# A minibinder for a phosphopantetheine-binding protein

The surface covered by the binder was a largely helical patch on a phosphopantetheine-binding protein from Halorhodospira. It combined aliphatic and aromatic side chains with small, polar and charged residues.

Target sequence (possibly one domain of the protein): MTEETEARIERALREALTEIVPEADVGRLDAERTLHAQLGLDSVDFLRFQAALERTAGVSIPGAHGYRLATLDGCRRYLREKLLAG

Starting minibinder, 92 residues: SYSDEEIIALIKRFANLAEAGGIELALFFAADLLRFVRKIRNKKLIKELKEEIEEELKKLKKSEDFESEDFQLIYNALKEILEALEAIEESQ

In silico complex, binder last:
Amino acid sequence: MTEETEARIERALREALTEIVPEADVGRLDAERTLHAQLGLDSVDFLRFQAALERTAGVSIPGAHGYRLATLDGCRRYLREKLLAG
Amino acid sequence: SYSDEEIIALIKRFANLAEAGGIELALFFAADLLRFVRKIRNKKLIKELKEEIEEELKKLKKSEDFESEDFQLIYNALKEILEALEAIEESQ
């Protein structure tokens, strides 16, 4: 684990979330509650969020992994695995 | 509004999420799908969606967990979506 990797993860999440919800403030989100409930996302918004995260984090995210991205902490754990497993 | 491609992607995501144990997110997708499919008029899209849903229903019935409350909720949600598509087909 490095501070650079954690900073990359946080930047990627902030960029992807604000692409879908421009007013989103990652610092105010409950990290254990679902993103779709907190931000009022519909299903297509969630698909677009996953696609945006692939771009901002530079990783491939299979559709079957979407349930791992339902919360902010879930996204953090997932991205750590993808970036460190390389 | 959503494109035909986005609607197809939602169904494929639903199938993947249900299989991977993401039941809560799968039910979330199913609720949105029901609203969207009632507005579909493209015959090719309707046929493609029905085929995807029928395949998923078969997989759910074969699951060892089929009798669980979560799988029954998903199965019934998919059945409702399929019935909505069939109703649109009959009206055309």

At each step, a script applied one or more mutations to the best design so far, called the parent sequence. All structures and binding outcomes were computational estimates, and none was measured.

## The binder's first and second helices

Step 1 made p.Glu6Tyr in helix 1. The starting design had no reliable placement on the target, so its residues had no assignable contacts. The variant was a poorer predicted binder. It could not be placed either, leaving the effect of trading a carboxylate for an aromatic ring unexplained.

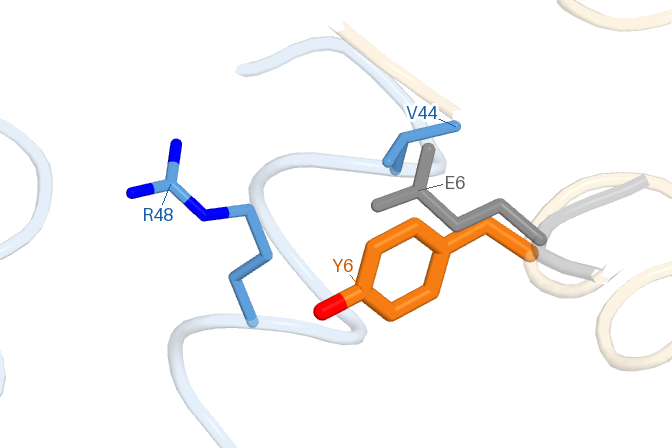
The site of p.Glu6Tyr, with the old side chain in gray, the new one in orange and target Val44 and Arg48 in blue. The close-ups each come from a single predicted structure, whose polar contacts are dashed; the text follows the consensus of the predictions, so the two can differ.

Step 2, p.Tyr2Phe + p.Glu6Leu + p.Asp32Tyr, altered the amino-terminal loop and helices 1 and 2, again without known contacts. A predicted loss followed. The mutations removed acidic groups and added nonpolar surface, but no dependable binding mode emerged to suggest a cause.

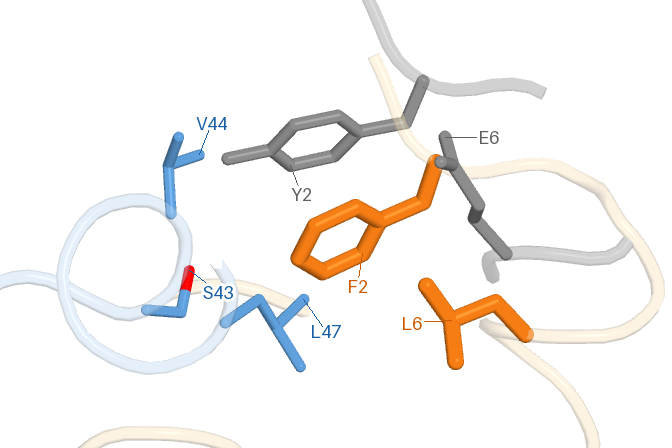
The p.Tyr2Phe + p.Glu6Leu sites with target Ser43, Val44 and Leu47, the old binder superimposed on the new pose.

In step 3, p.Glu6Phe + p.Leu10Ile put an aromatic ring and a β-branched side chain into helix 1 of the same unplaced parent sequence. The modelled interaction got weaker, and the complex remained too uncertain to interpret.

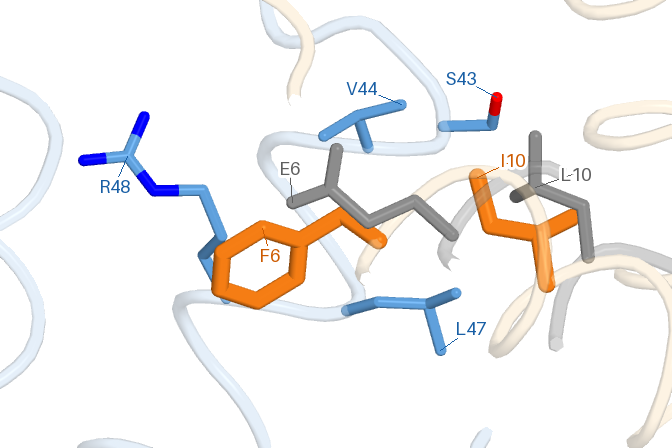
The p.Glu6Phe + p.Leu10Ile sites with target Ser43, Val44, Leu47 and Arg48.

Step 4, p.Phe28Ala + p.Phe29Leu, removed adjacent rings from helix 2, neither with an identifiable partner. This gave a predicted loss, and the starting design stayed the parent sequence. Lost packing surface was a possible cause, though no trustworthy complex supported that inference.

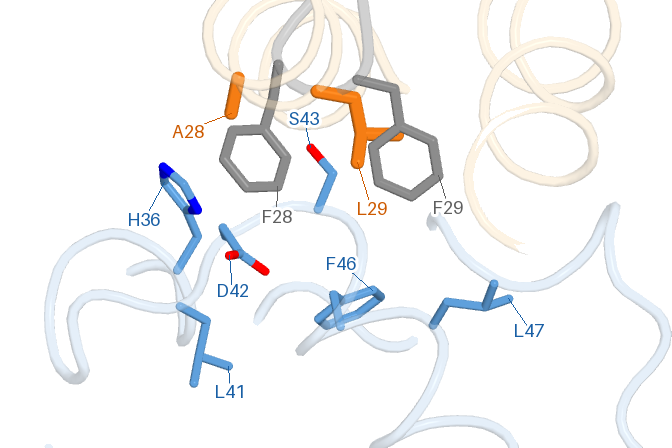
The p.Phe28Ala + p.Phe29Leu sites with target His36, Leu41, Asp42, Ser43, Phe46 and Leu47.

## Helix 1 and the target surface from Val44 to Gly66

Step 5 combined p.Leu17Tyr + p.Arg38Lys + p.Lys39Gly, the first in helix 1 and the others in helix 2, all at positions of unknown contact. The result was a predicted gain, and all three mutations were carried forward. The binder now had a defined placement, in which Tyr17 lay against target Ala64 and Gly66 and hydrogen-bonded to the backbone of target Gly63. Such small residues leave the main chain accessible to a tyrosine. Binder Lys38 and Gly39 made no lasting contact, so Tyr17 was a plausible contributor, but its effect was not isolated.

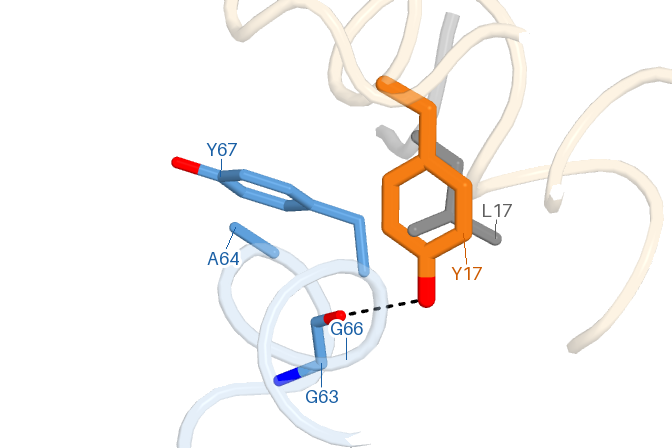
The p.Leu17Tyr site with target Gly63, Ala64, Gly66 and Tyr67.

Step 6 was p.Glu6Ser + p.Leu10Ile + p.Phe29Arg. Glu6 had touched target Val44 and formed a salt bridge with target Arg48. Leu10 and Phe29 had both met target Ser43 and Leu47, with Phe29 also reaching target Phe46. The predicted loss was large, and the binder no longer had a reliable placement. Removing an ion pair and bringing a charge to a hydrophobic patch could each have contributed.

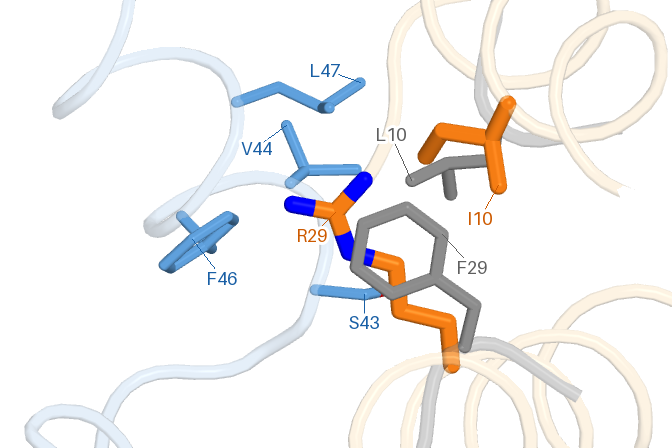
The p.Leu10Ile + p.Phe29Arg sites with target Ser43, Val44, Phe46 and Leu47, the variant superimposed on the earlier pose.

Step 7, p.Glu6Gln + p.Tyr17His, changed the partners of target Arg48 and of the target Gly63 backbone. The modelled interaction became much weaker, with no credible binding mode. Glutamine has glutamate's size without its charge, and histidine has less reach than tyrosine; either difference may have mattered.

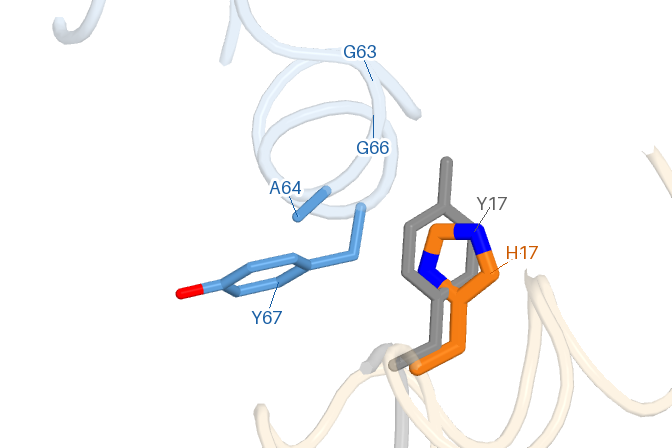
The p.Tyr17His site with target Gly63, Ala64, Gly66 and Tyr67.

In step 8, p.Leu10Val alone shortened a side chain that had rested on target Ser43 and Leu47. The variant was a far better predicted binder and became the parent sequence. Val10 kept those neighbours and added target Val44, while binder Tyr17 gave up its hydrogen bond to target Gly63 and its contact with Ala64. The smaller side chain perhaps let helix 1 settle more comfortably, and the hydrogen bond was apparently dispensable.

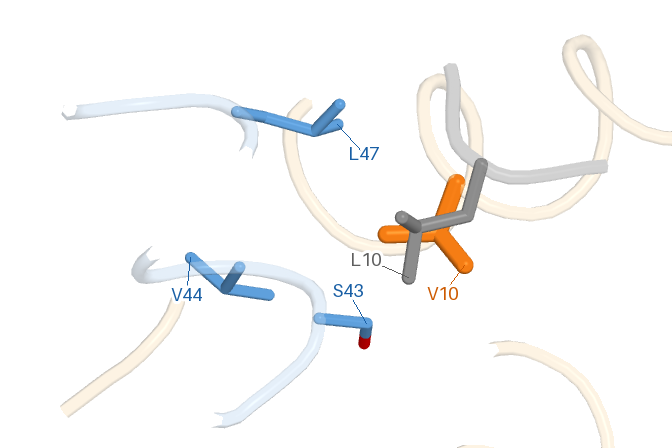
The p.Leu10Val site with target Ser43, Val44 and Leu47.

## Around target Tyr67, and the binder's loops

Step 9 introduced p.Asn16Leu + p.Leu25Met. Asn16 in helix 1 had touched target Ala64, and Leu25 in helix 2 had touched target Phe46 and Tyr67. The modelled interaction got stronger, and both mutations were kept. Leu16 covered target Gly63 as well as Ala64, while Met25 retained the aromatic partners and reached target Ala70. Elsewhere, binder Phe36 met target Val44, binder Val10 left target Val44 and Leu47, and binder Ser1 lost a backbone hydrogen bond to target Arg48. Broader nonpolar coverage probably helped, though the credit could not be divided.

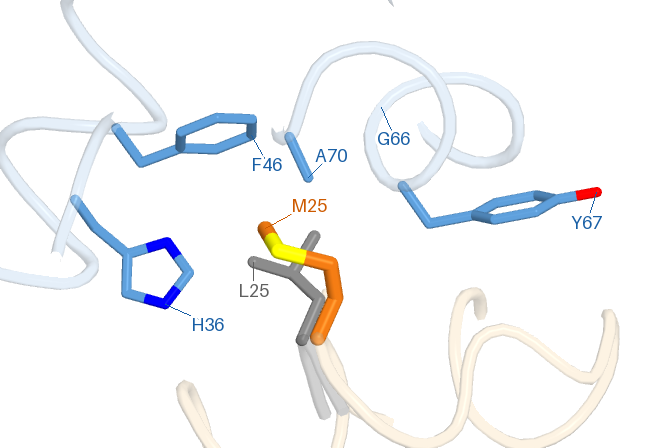
The p.Leu25Met site with target His36, Phe46, Gly66, Tyr67 and Ala70.

Step 10 was p.Leu16His + p.Gly22Phe + p.Phe28Ser. Leu16 had covered target Gly63 and Ala64, loop residue Gly22 had grazed target Tyr67, and Phe28 had lain against target His36, Asp42 and Ser43. The outcome was a predicted loss. The binder shifted, bringing His16 to target Tyr67 and Phe22 to target Thr34 and Ala70, while Ser28 only brushed target His36. Helix 1 picked up contacts with target Phe46 and Leu47, but binder Tyr2, Tyr17 and Met25 lost their packing against target Asp42, Gly66 and Phe46, respectively. The new contacts seemingly did not make up for those surrendered.

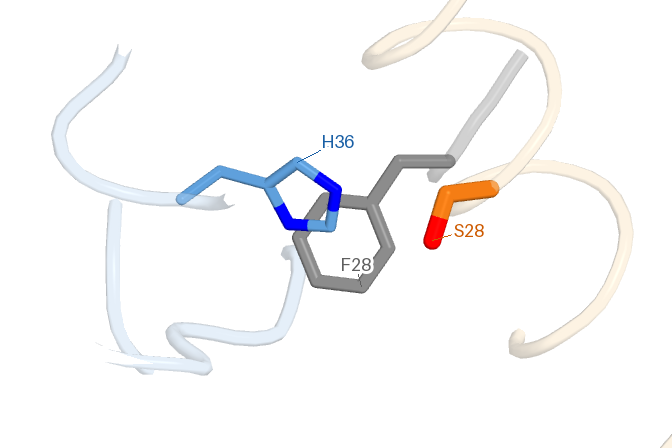
The p.Phe28Ser site with target His36, the old binder superimposed on the new pose.

Step 11 made p.Tyr2Ile + p.Val10Lys + p.Tyr17Arg. Tyr2 had hydrogen-bonded to target Asp42 and leaned on it and on Val44; Val10 had touched target Ser43, and Tyr17 target Gly66 and Tyr67. This was a far poorer predicted binder, and its placement became uncertain. Likely liabilities included the missing hydroxyl and the long cationic side chains at previously uncharged packing sites.

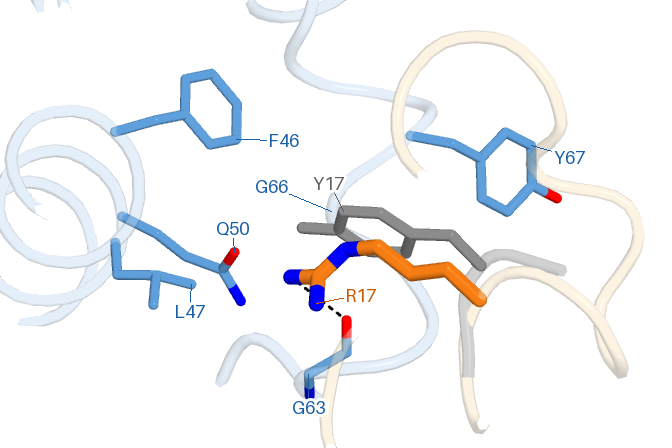
The p.Tyr17Arg site with target Phe46, Leu47, Gln50, Gly63, Gly66 and Tyr67.

In step 12, p.Glu64Pro replaced a binder loop residue with no persistent target contact. Predicted binding was essentially unchanged, and the parent sequence was retained. Proline found no steady partner either, consistent with a position outside the interface.

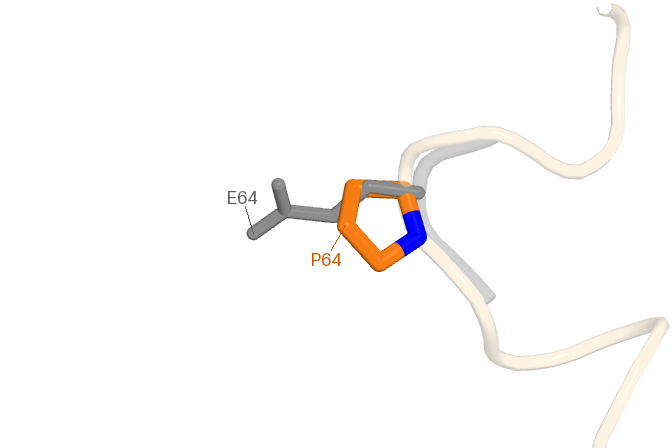
The p.Glu64Pro site, with no target residue near enough to be drawn.

## The target stretch from Leu41 to Gln50

Step 13 paired p.Ile8Leu + p.Arg13Asn in helix 1. Ile8 had no regular partner, whereas Arg13 had touched target Leu47 and Gly63 and hydrogen-bonded to target Gln50. A predicted gain made this the new parent sequence. Leu8 remained unengaged, and Asn13 kept only target Leu47. The contacts did not explain the gain, although avoiding the partial burial of a long, charged side chain was one possibility.

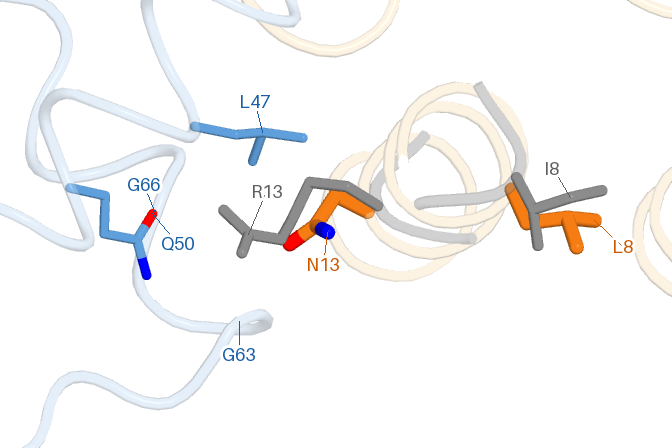
The p.Ile8Leu + p.Arg13Asn sites with target Leu47, Gln50, Gly63 and Gly66.

Step 14, p.Glu6Ile, changed only the residue that touched target Val44 and paired with target Arg48. A large predicted loss resulted. Ile6 still met Val44, but the salt bridge was gone, as was the packing of binder Tyr2 on target Asp42 and of binder Val10 on target Ser43. The carboxylate therefore appeared to hold this end of helix 1 in position, a reading consistent with every other variant that had replaced it.

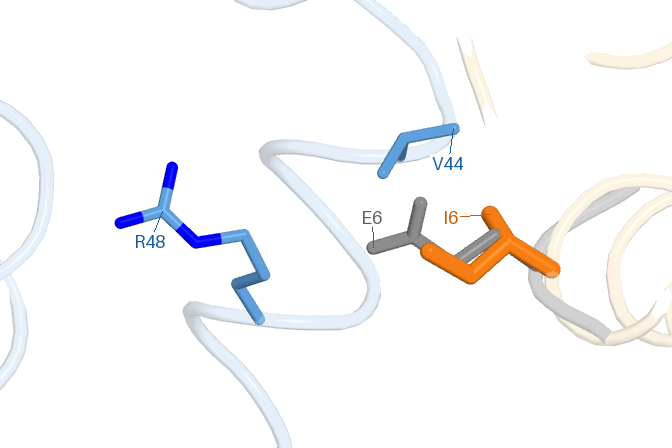
The p.Glu6Ile site with target Val44 and Arg48.

Step 15, p.Glu6Asn + p.Val10Tyr, replaced the same partner of target Arg48 together with the valine beside target Ser43. The modelled interaction got far weaker, and no reliable complex formed. Asparagine could not supply the charge, and tyrosine may have crowded a site where valine had outperformed leucine.

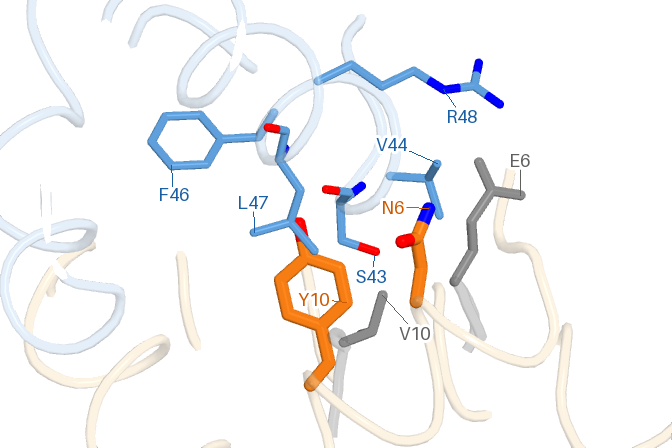
The p.Glu6Asn + p.Val10Tyr sites with target Ser43, Val44, Phe46, Leu47 and Arg48, the variant superimposed on the earlier pose.

Step 16 made p.Phe28Tyr + p.Phe29Met + p.Arg35Lys in helix 2. Phe28 had covered target His36, Asp42 and Ser43, Phe29 had covered target Ser43, Phe46 and Leu47, and Arg35 had just reached target Asp42. The variant was a much poorer predicted binder and was set aside. Tyr28 kept its packing and added hydrogen bonds to the backbone of target Leu41, Asp42 and Ser43. Binder Val10 regained target Val44 and Leu47, and binder Asp32 no longer lay near the like charge of target Asp42. However, Met29 lost target Phe46, and Lys35 made no stable contact. The lost aromatic packing or the cost of burying a hydroxyl might have outweighed the additions, but the contacts gave no clear explanation.

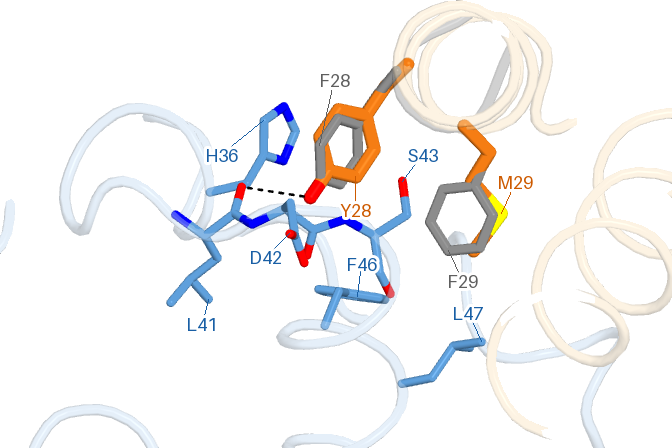
The p.Phe28Tyr + p.Phe29Met sites with target His36, Leu41, Asp42, Ser43, Phe46 and Leu47.

## The interface as a whole

The best design was the parent sequence from step 13, a far better predicted binder than the start, with a confidently modelled interface. It carried p.Ile8Leu + p.Leu10Val + p.Arg13Asn + p.Asn16Leu + p.Leu17Tyr + p.Leu25Met + p.Arg38Lys + p.Lys39Gly.

Final sequence: SYSDEEILAVIKNFALYAEAGGIEMALFFAADLLRFVKGIRNKKLIKELKEEIEEELKKLKKSEDFESEDFQLIYNALKEILEALEAIEESQ

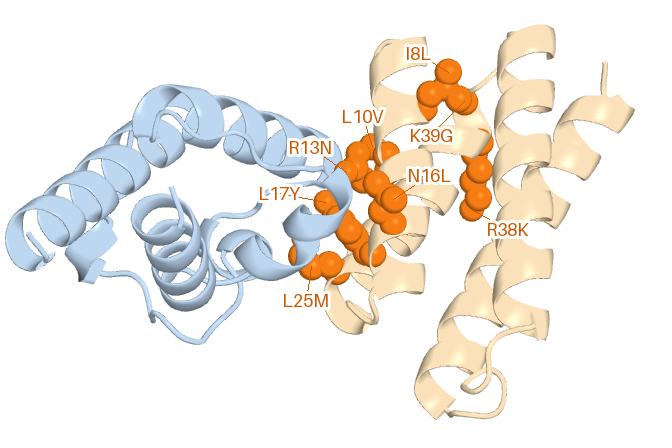
The final complex, with the target in pale blue, the binder in pale orange and side chains that differ from the start as orange spheres.

The predictions favored two binder helices laid over the target, with a charged anchor beside mostly nonpolar packing. The clearest evidence, from single mutations, supported glutamate at binder position 6, facing target Arg48, and a compact valine at position 10, beside target Ser43. Combined mutations pointed less directly to binder Leu16 and Tyr17 over target Gly63 to Tyr67, a flexible Met25 reaching target Phe46, Tyr67 and Ala70, and a short, neutral Asn13 against target Leu47. They also favored keeping binder Phe28 against target His36, Phe29 against target Phe46 and Leu47, and Tyr2 hydrogen-bonded to target Asp42. Binder Ala20 on target Tyr67, Phe36 on target Val44 and Asp32 hydrogen-bonded to target Ser43 completed the interface.

The predictions disfavored variants that removed the charge at binder position 6, put bulky or cationic residues at 10, placed arginine at 17 or 29, or gave up the phenylalanines at 28 and 29. Hydrogen bonds alone were a poor guide, since predicted binding improved in designs that lost them and fell sharply in one that added them.